# Sixteen residues of helix, strand and loop: reading a minibinder's contacts with a methyltransferase

The target is a SAM-dependent methyltransferase from Sneathiella; the sequence below may be only one domain of it. Such enzymes transfer methyl groups from the cofactor SAM to their substrates.

Target sequence: MNALSPWIAAHLSRIPFTGPVLDVACGAGRHSLALCAREHRVIAIDKDTDTIAAHGHVPGLTILTADLEAAHWPFRPQSFAGIIVVNYLWRPLFPGLAKALQPGGVLLYDTFMRGNERFGRPRNPDFLLKPGELRQAFETSLETLDYFEGDVELPKPACRQMIAARKPLYPKVV

The site centers on an exposed target strand, Leu61 to Ala66, flanked by Arg41 to Ile43 on one side and by loops carrying His57, Pro74, Phe75 and Arg76. It mixes greasy surface with a few charges.

The binder is a 69-residue minibinder.

Starting design: MRSDDELEEYKRRLLAKMRRIAAAAGMIVIVIDPDDDDSFVLMQVPREMNEADEARAREVQRLFKGYPQ

Backbone model:
Amino acid sequence: MNALSPWIAAHLSRIPFTGPVLDVACGAGRHSLALCAREHRVIAIDKDTDTIAAHGHVPGLTILTADLEAAHWPFRPQSFAGIIVVNYLWRPLFPGLAKALQPGGVLLYDTFMRGNERFGRPRNPDFLLKPGELRQAFETSLETLDYFEGDVELPKPACRQMIAARKPLYPKVV
Amino acid sequence: MRSDDELEEYKRRLLAKMRRIAAAAGMIVIVIDPDDDDSFVLMQVPREMNEADEARAREVQRLFKGYPQ
């Protein structure tokens, strides 16, 4: 089995079983499969789903093909117990990610940031997070549970930014 | 210039065509927001859907904000 993001692996247990988990830009589906193995119901979405679909029937896995950069965020608010985003950056999605979490739901985000050009692709600034960007993007709507940014060695050398954040169980009062 | 009725019929025919193409590829079309120009996603389904597959499809449809039954 190919290795998960170490960030996702370290924080999977934070995701409650109160609803489905969304895997955004799921690619080959490694995180979706790991979530399904933990008996989560998973909605995996990507513009190209040929690779993940090649796994055949996987209990608890639903595969959706859509271009999230070409459409408005489609999901009802408070629909997901968890949302996973790995190696994908489309900033117009950020508000939808926060809205779509249930109270108590968890966002796990892990992708490349400024500084990665020292190691390889992506090098285009449009695909690289700015310092602090994920924390700043979500701090008004979600509680940061854990955060890291900087150089990592595994699974390969890169500069990455990572957040685990949870939607409060109750809306802020007053 | 098309009337509103002619535009709605055109959209209906286009959706029906997309559903036939999707079905040939093992997918169903889910309309997700009629206010957003009838945007949609494709859902992978087994070649021969049983009642459990259809129930899963309906459960997925309820995740989208604009989808009518």

Its second strand pairs with the target strand through the backbones of Leu42 and Gln44. Its second helix and the loop after it cover Arg41, Ile43, Thr62 and the Pro74 to Arg76 stretch. Every structure and every outcome described here is computed; none has been measured in a laboratory.

## R56F

Binder Arg56 sits on helix 2, close to target Gly60, Leu61 and Thr62 but making little of them. What happens if this long, charged side chain becomes a flat aromatic one?

The candidate is predicted to bind much better, and it becomes the working design. Phe56 now lies against target Pro20, Arg41, Val42, Ile43, Gly60 and Thr62. Elsewhere, binder Asp53 gains a hydrogen bond to His57, while Leu63 gives up its contact with Ile43. A likely reason is that a large nonpolar ring suits this mostly nonpolar patch better than a charged chain does.

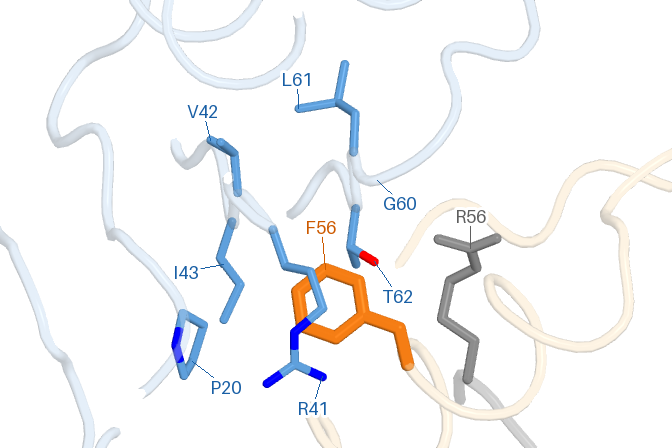
Close-up of R56F, with the old side chain in gray, the new one in orange and target residues Pro20, Arg41, Val42, Ile43, Gly60, Leu61 and Thr62 in blue. In every panel, a dashed line is a polar contact in that particular model; only those that persist from model to model count as bonds in the text.

## V60Y

One helical turn further on, binder Val60 rests on target Ile43, Thr62 and Leu64. Could a bigger, aromatic side chain gain here too?

By the model, this candidate is far less likely to bind, so the working design keeps Val60. The prediction no longer settles on a placement for the binder, which leaves no new contacts to read. Tyrosine is much bulkier than valine, and perhaps there is no room for it.

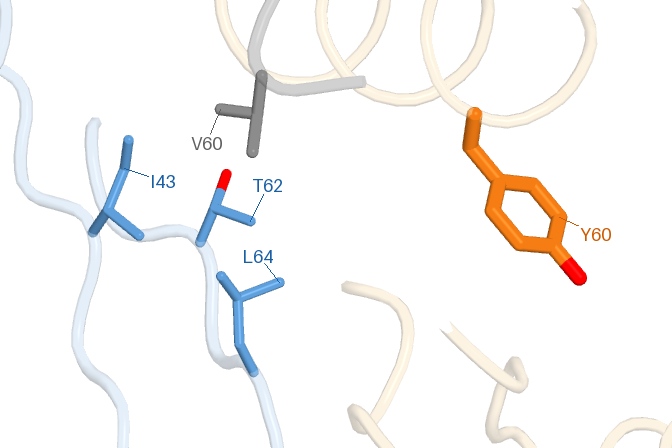
Close-up of V60Y, laid onto the earlier design's pose, with target residues Ile43, Thr62 and Leu64.

## N50R

Binder Asn50 lies in the loop leading into helix 2, at the margin of the interface, with only target His57 nearby. Does a longer, positively charged side chain find something to hold?

It is predicted to bind much worse, and the mutation is dropped. Asn50 has almost no contact to lose, and with Arg50 the model gives no trustworthy arrangement of the two proteins. The contacts do not explain so large a drop.

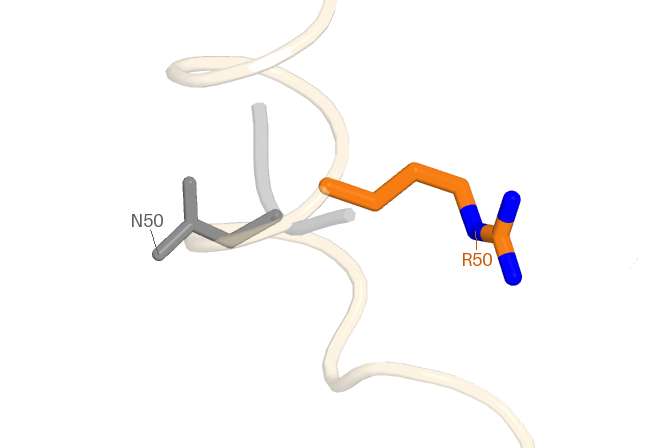
Close-up of N50R, where no target residue is close enough to be drawn.

## I32V

Binder Ile32, on strand 1, touches target Pro74. What does trimming it to valine, a slightly smaller nonpolar residue, do?

Predicted binding is about the same, so the working design stays as it is. Val32 still touches Pro74. Contacts from binder Asp36 to His72 and from Asp38 to Ala70 disappear, yet the prediction hardly shifts, which suggests that they contribute little.

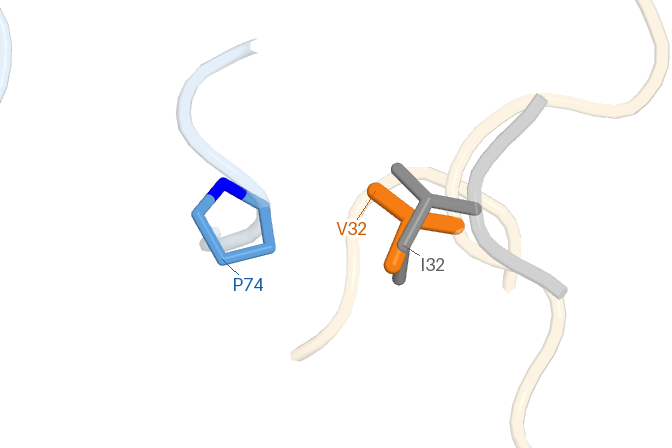
Close-up of I32V, with target residue Pro74.

## D53E

Binder Asp53, near the start of helix 2, hydrogen-bonds to target His57 and to the backbone of Gly60. Glutamate carries the same charge on a slightly longer chain. Is the charge enough?

Apparently not: the candidate is predicted to bind far worse, and Asp53 is retained. No reliable pose emerges with Glu53, so the fate of the two hydrogen bonds cannot be followed. Since charge is unchanged, the extra length is the likelier problem.

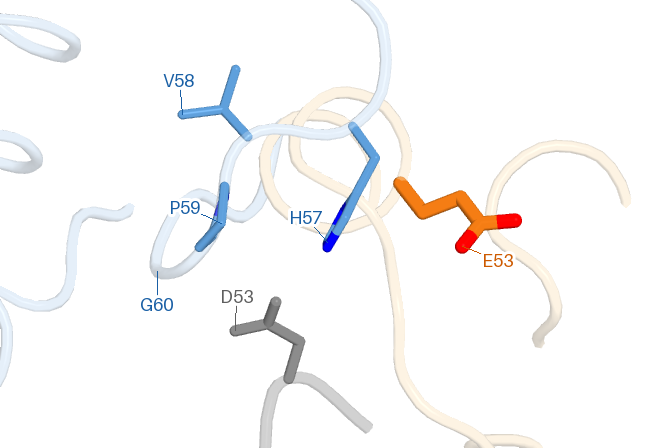
Close-up of D53E, laid onto the earlier design's pose, with target residues His57, Val58, Pro59 and Gly60.

## Q44M

Binder Gln44 is on strand 2, its backbone paired with that of target Ile63 and its side chain lying against the same residue. How does methionine, similar in length but nonpolar, compare?

The model rates this candidate as much more likely to bind, and it replaces the working design, which now carries R56F + Q44M. The backbone pairing survives, and the side chain now rests on target Ala53. Helix 1 also comes into play: Leu14 touches Thr65, and Lys17 forms a salt bridge with Asp50. In exchange, Ile32 loses Pro74, Asp38 loses Ala70, and Asp53 no longer packs against His57. A nonpolar chain probably suits Ala53 better than a polar one, though the new helix 1 contacts may matter as well.

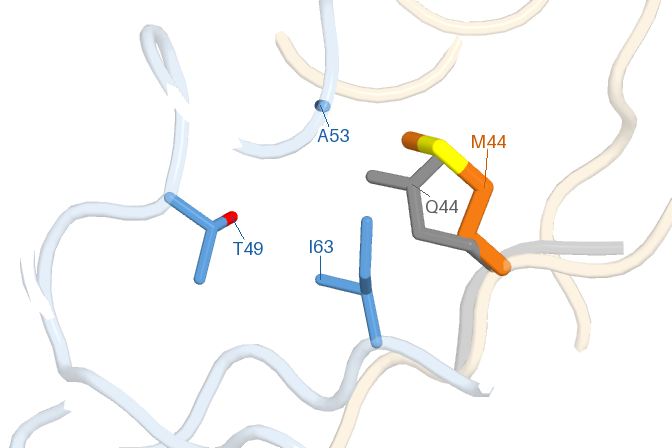
Close-up of Q44M, with target residues Thr49, Ala53 and Ile63.

## K65E

Binder Lys65, in the loop after helix 2, lies along target Pro74 and Phe75, and its side chain hydrogen-bonds to the backbone of Trp73. Does reversing the charge matter?

Hardly, by the model: predicted binding is about level, and Lys65 stays. Glu65 loses the side-chain contacts and keeps only the backbone pairing with Pro74. Two contacts elsewhere also go, Ile21 with Ala53 and Glu59 with Pro20. The backbone pairing may be the part of this position that counts.

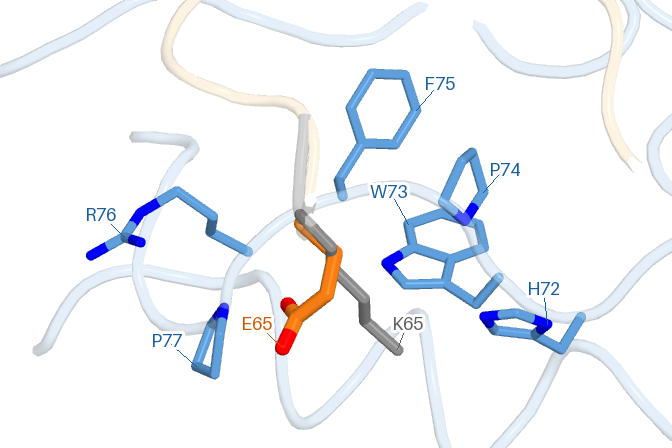
Close-up of K65E, with target residues His72, Trp73, Pro74, Phe75, Arg76 and Pro77.

## L63K

Binder Leu63, on helix 2, packs against target Ser79 and Phe80 while its backbone pairs with Arg76. Can a lysine take its place?

This candidate is predicted to bind much worse, so Leu63 remains. The model finds no dependable pose for the complex. A plausible reading is that a charged side chain is poorly suited to a spot where leucine sits against an aromatic ring.

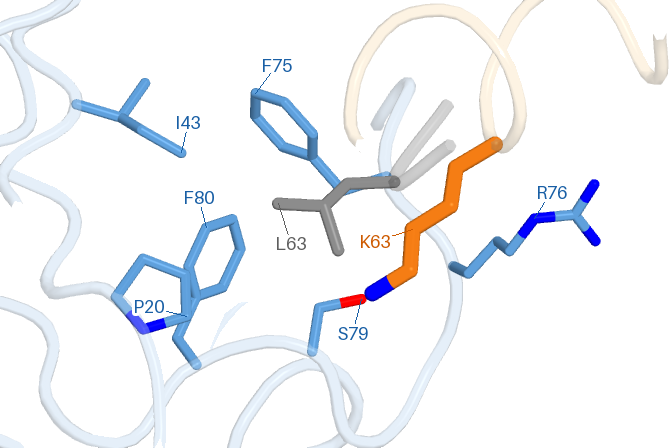
Close-up of L63K, laid onto the earlier design's pose, with target residues Pro20, Ile43, Phe75, Arg76, Ser79 and Phe80.

## D35F

Binder Asp35 is in the loop between the two strands and has no lasting contact with the target. Would a large aromatic residue reach one?

It does not, and predicted binding is essentially unchanged; the working design carries on without it. Phe35 also finds no stable partner. Ile21 loses its contact with target Ala53, at no visible cost.

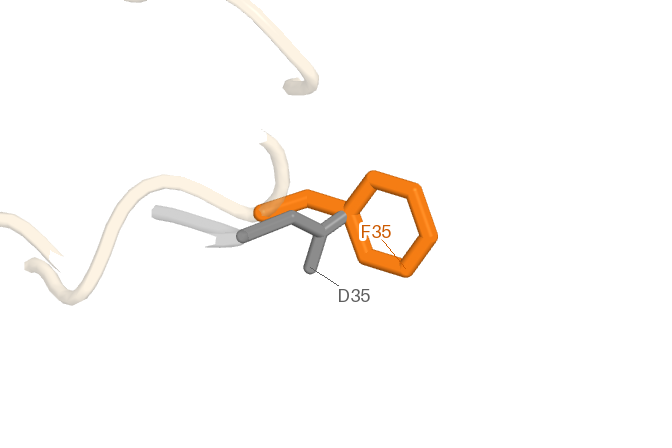
Close-up of D35F, where no target residue is close enough to be drawn.

## A25N

Binder Ala25, at the end of helix 1, sits near target Ala53, Gly56 and His57 without pressing on them. What does a larger, polar asparagine bring?

No real change in predicted binding, so Ala25 is kept. Asn25 does make contact with target Ala54 and Gly56, but Lys17 and Ile21 lose their packing on Asp50 and Ala53. The gains and losses may simply offset each other.

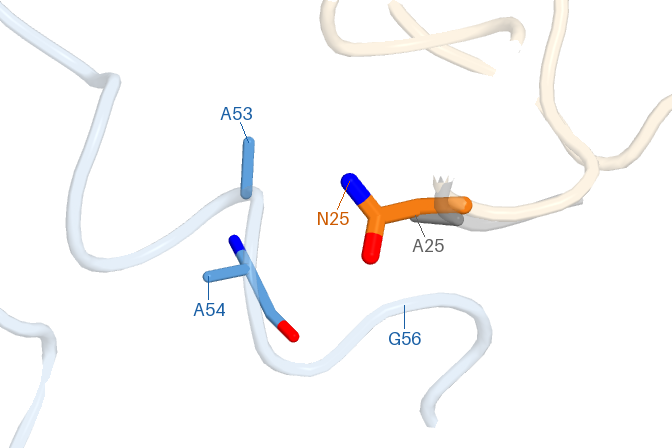
Close-up of A25N, with target residues Ala53, Ala54 and Gly56.

## F64M

Binder Phe64, where helix 2 gives way to the loop, covers target Leu64, Pro74 and Phe75, and its backbone hydrogen-bonds to Arg76. Is the aromatic ring needed?

The prediction comes out about even with methionine, and Phe64 stays in the working design. Met64 still covers Pro74 and Phe75 but loses Leu64 and the backbone bond to Arg76, while binder Val60 picks up Leu64. A flexible nonpolar chain seems able to do most of the ring's work.

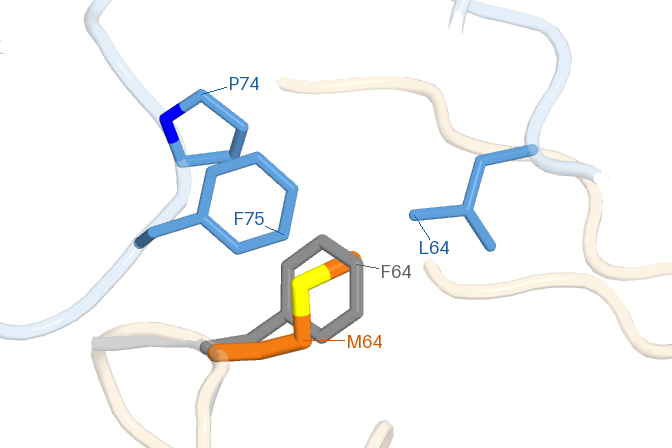
Close-up of F64M, with target residues Leu64, Pro74 and Phe75.

## L42I

Binder Leu42, in the middle of strand 2, meets the target through its backbone, which pairs with that of Thr65. Does it matter which nonpolar side chain it carries?

Not noticeably: predicted binding is on a par, and Leu42 is left in place. Ile42 keeps the same backbone pairing, and the only listed loss is Ile21 against target Ala53. Isoleucine is the same size as leucine and just as nonpolar, so a small effect is unsurprising.

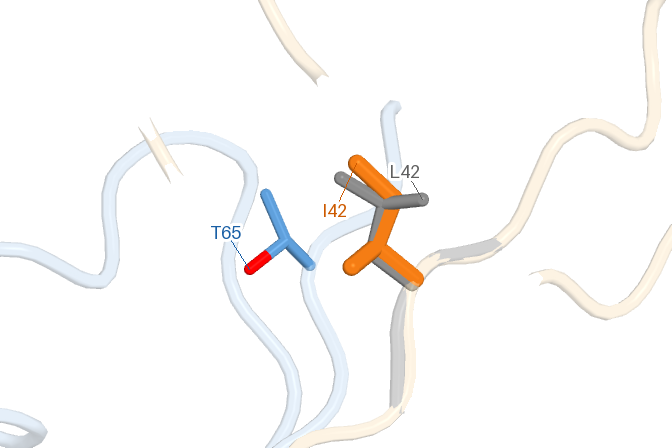
Close-up of L42I, with target residue Thr65.

## M18N

Binder Met18, on helix 1, hovers near target Thr49, Asp50, Ala53 and Thr65. Could a polar asparagine make better use of them?

It gains a hydrogen bond to Thr65, but the candidate is predicted to bind about equally well, and Met18 stays. Nearby contacts reshuffle: Met44 reaches Ile63 and Met27 shifts from His57 to Ala53, while Lys17 loses its packing on Asp50 and Ile21 its packing on Ala53. One added hydrogen bond may be balanced by those losses.

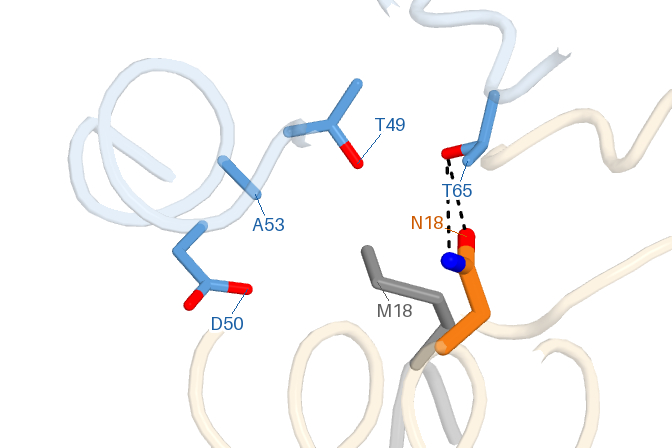
Close-up of M18N, with target residues Thr49, Asp50, Ala53 and Thr65.

## E59P

Binder Glu59, on helix 2, forms a salt bridge with target Arg41 and rests on Pro20. What follows from putting proline there?

The candidate is far less likely to bind, by the model, and the mutation is not carried forward. No confident placement remains. Proline has no charge to offer Arg41 and tends to disrupt helices; either could be responsible.

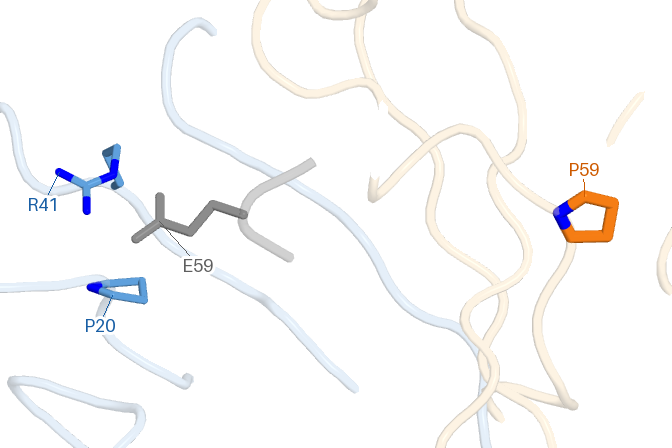
Close-up of E59P, laid onto the earlier design's pose, with target residues Pro20 and Arg41.

## Q69E

Binder Gln69 is the final residue of the chain, loosely placed near target Arg76. Does a negative charge draw it in?

Predicted binding stays about where it was, and so does the working design. Glu69 makes no steady contact, not even with Arg76. Opposite charges alone are evidently not enough at this loose chain end.

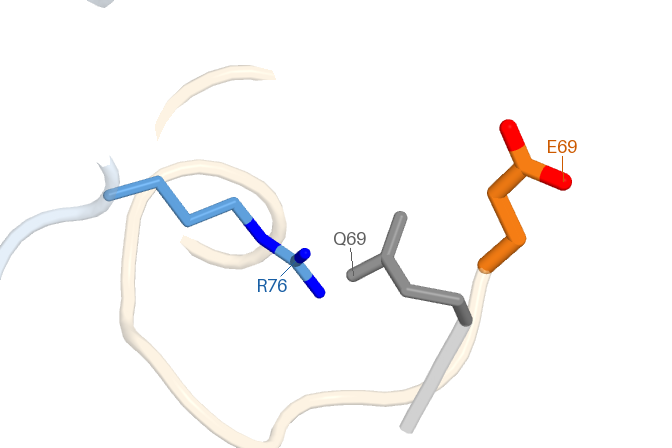
Close-up of Q69E, with target residue Arg76.

## F40H

Binder Phe40 lies just before strand 2, close to target Thr65 and Ala66 but scarcely in contact. Does a smaller, more polar ring change anything?

Very little: the prediction is roughly equal, and Phe40 is retained. His40 has the same faint proximity to the same two residues, consistent with a position that carries little of the interface.

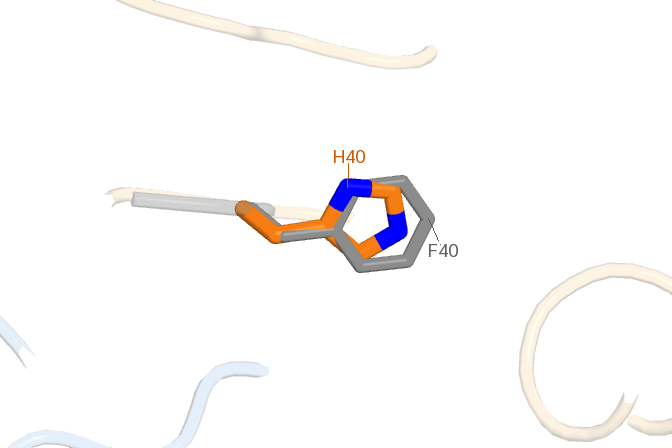
Close-up of F40H, where no target residue is close enough to be drawn.

## The design that comes out ahead

The best design overall is the starting sequence with R56F + Q44M, and it is predicted to bind much better than the start.

Final design: MRSDDELEEYKRRLLAKMRRIAAAAGMIVIVIDPDDDDSFVLMMVPREMNEADEAFAREVQRLFKGYPQ

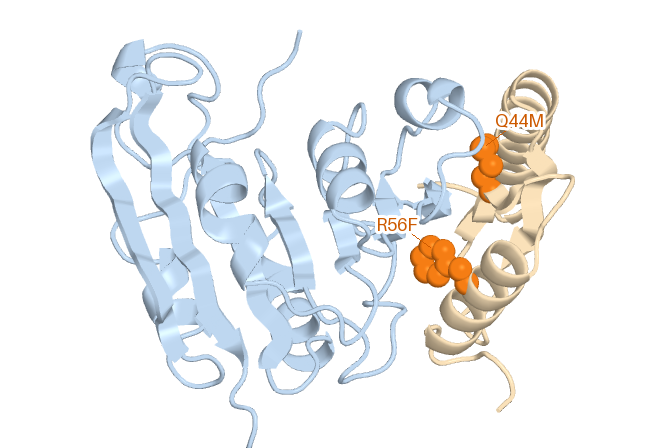
The whole final complex, target in pale blue and binder in pale orange, with the side chains that differ from the start as orange spheres.

## What this target wants from a binder

The predictions favor a nonpolar helix 2 face over target Ile43 and Thr62, framed by well-placed acids. At position 56 a large aromatic side chain does much better than arginine. Position 60 favors a compact residue: valine works and tyrosine does not. Position 63 favors leucine over lysine, beside target Phe80.

The acids look exacting. Position 53 favors aspartate, and even glutamate is predicted to fail there. Position 59 favors glutamate facing Arg41, though proline is the only alternative tried, so the value of the charge itself is not isolated.

On strand 2, the predictions favor keeping the backbone pairing with Ile63 and Thr65, with a nonpolar methionine at 44 near Ala53. Leucine and isoleucine serve equally at 42.

Other positions are forgiving. Phenylalanine or methionine suits 64, and 65 tolerates a charge reversal. Changes at 18, 25, 32, 35, 40 and 69 barely register, so effort there promises little. A position with few contacts is not always safe, however: arginine at 50 is predicted to be costly, for reasons the contacts do not show.

What to avoid, then, is extra bulk at 60, a charge at 63, proline at 59, and lengthening the acid at 53.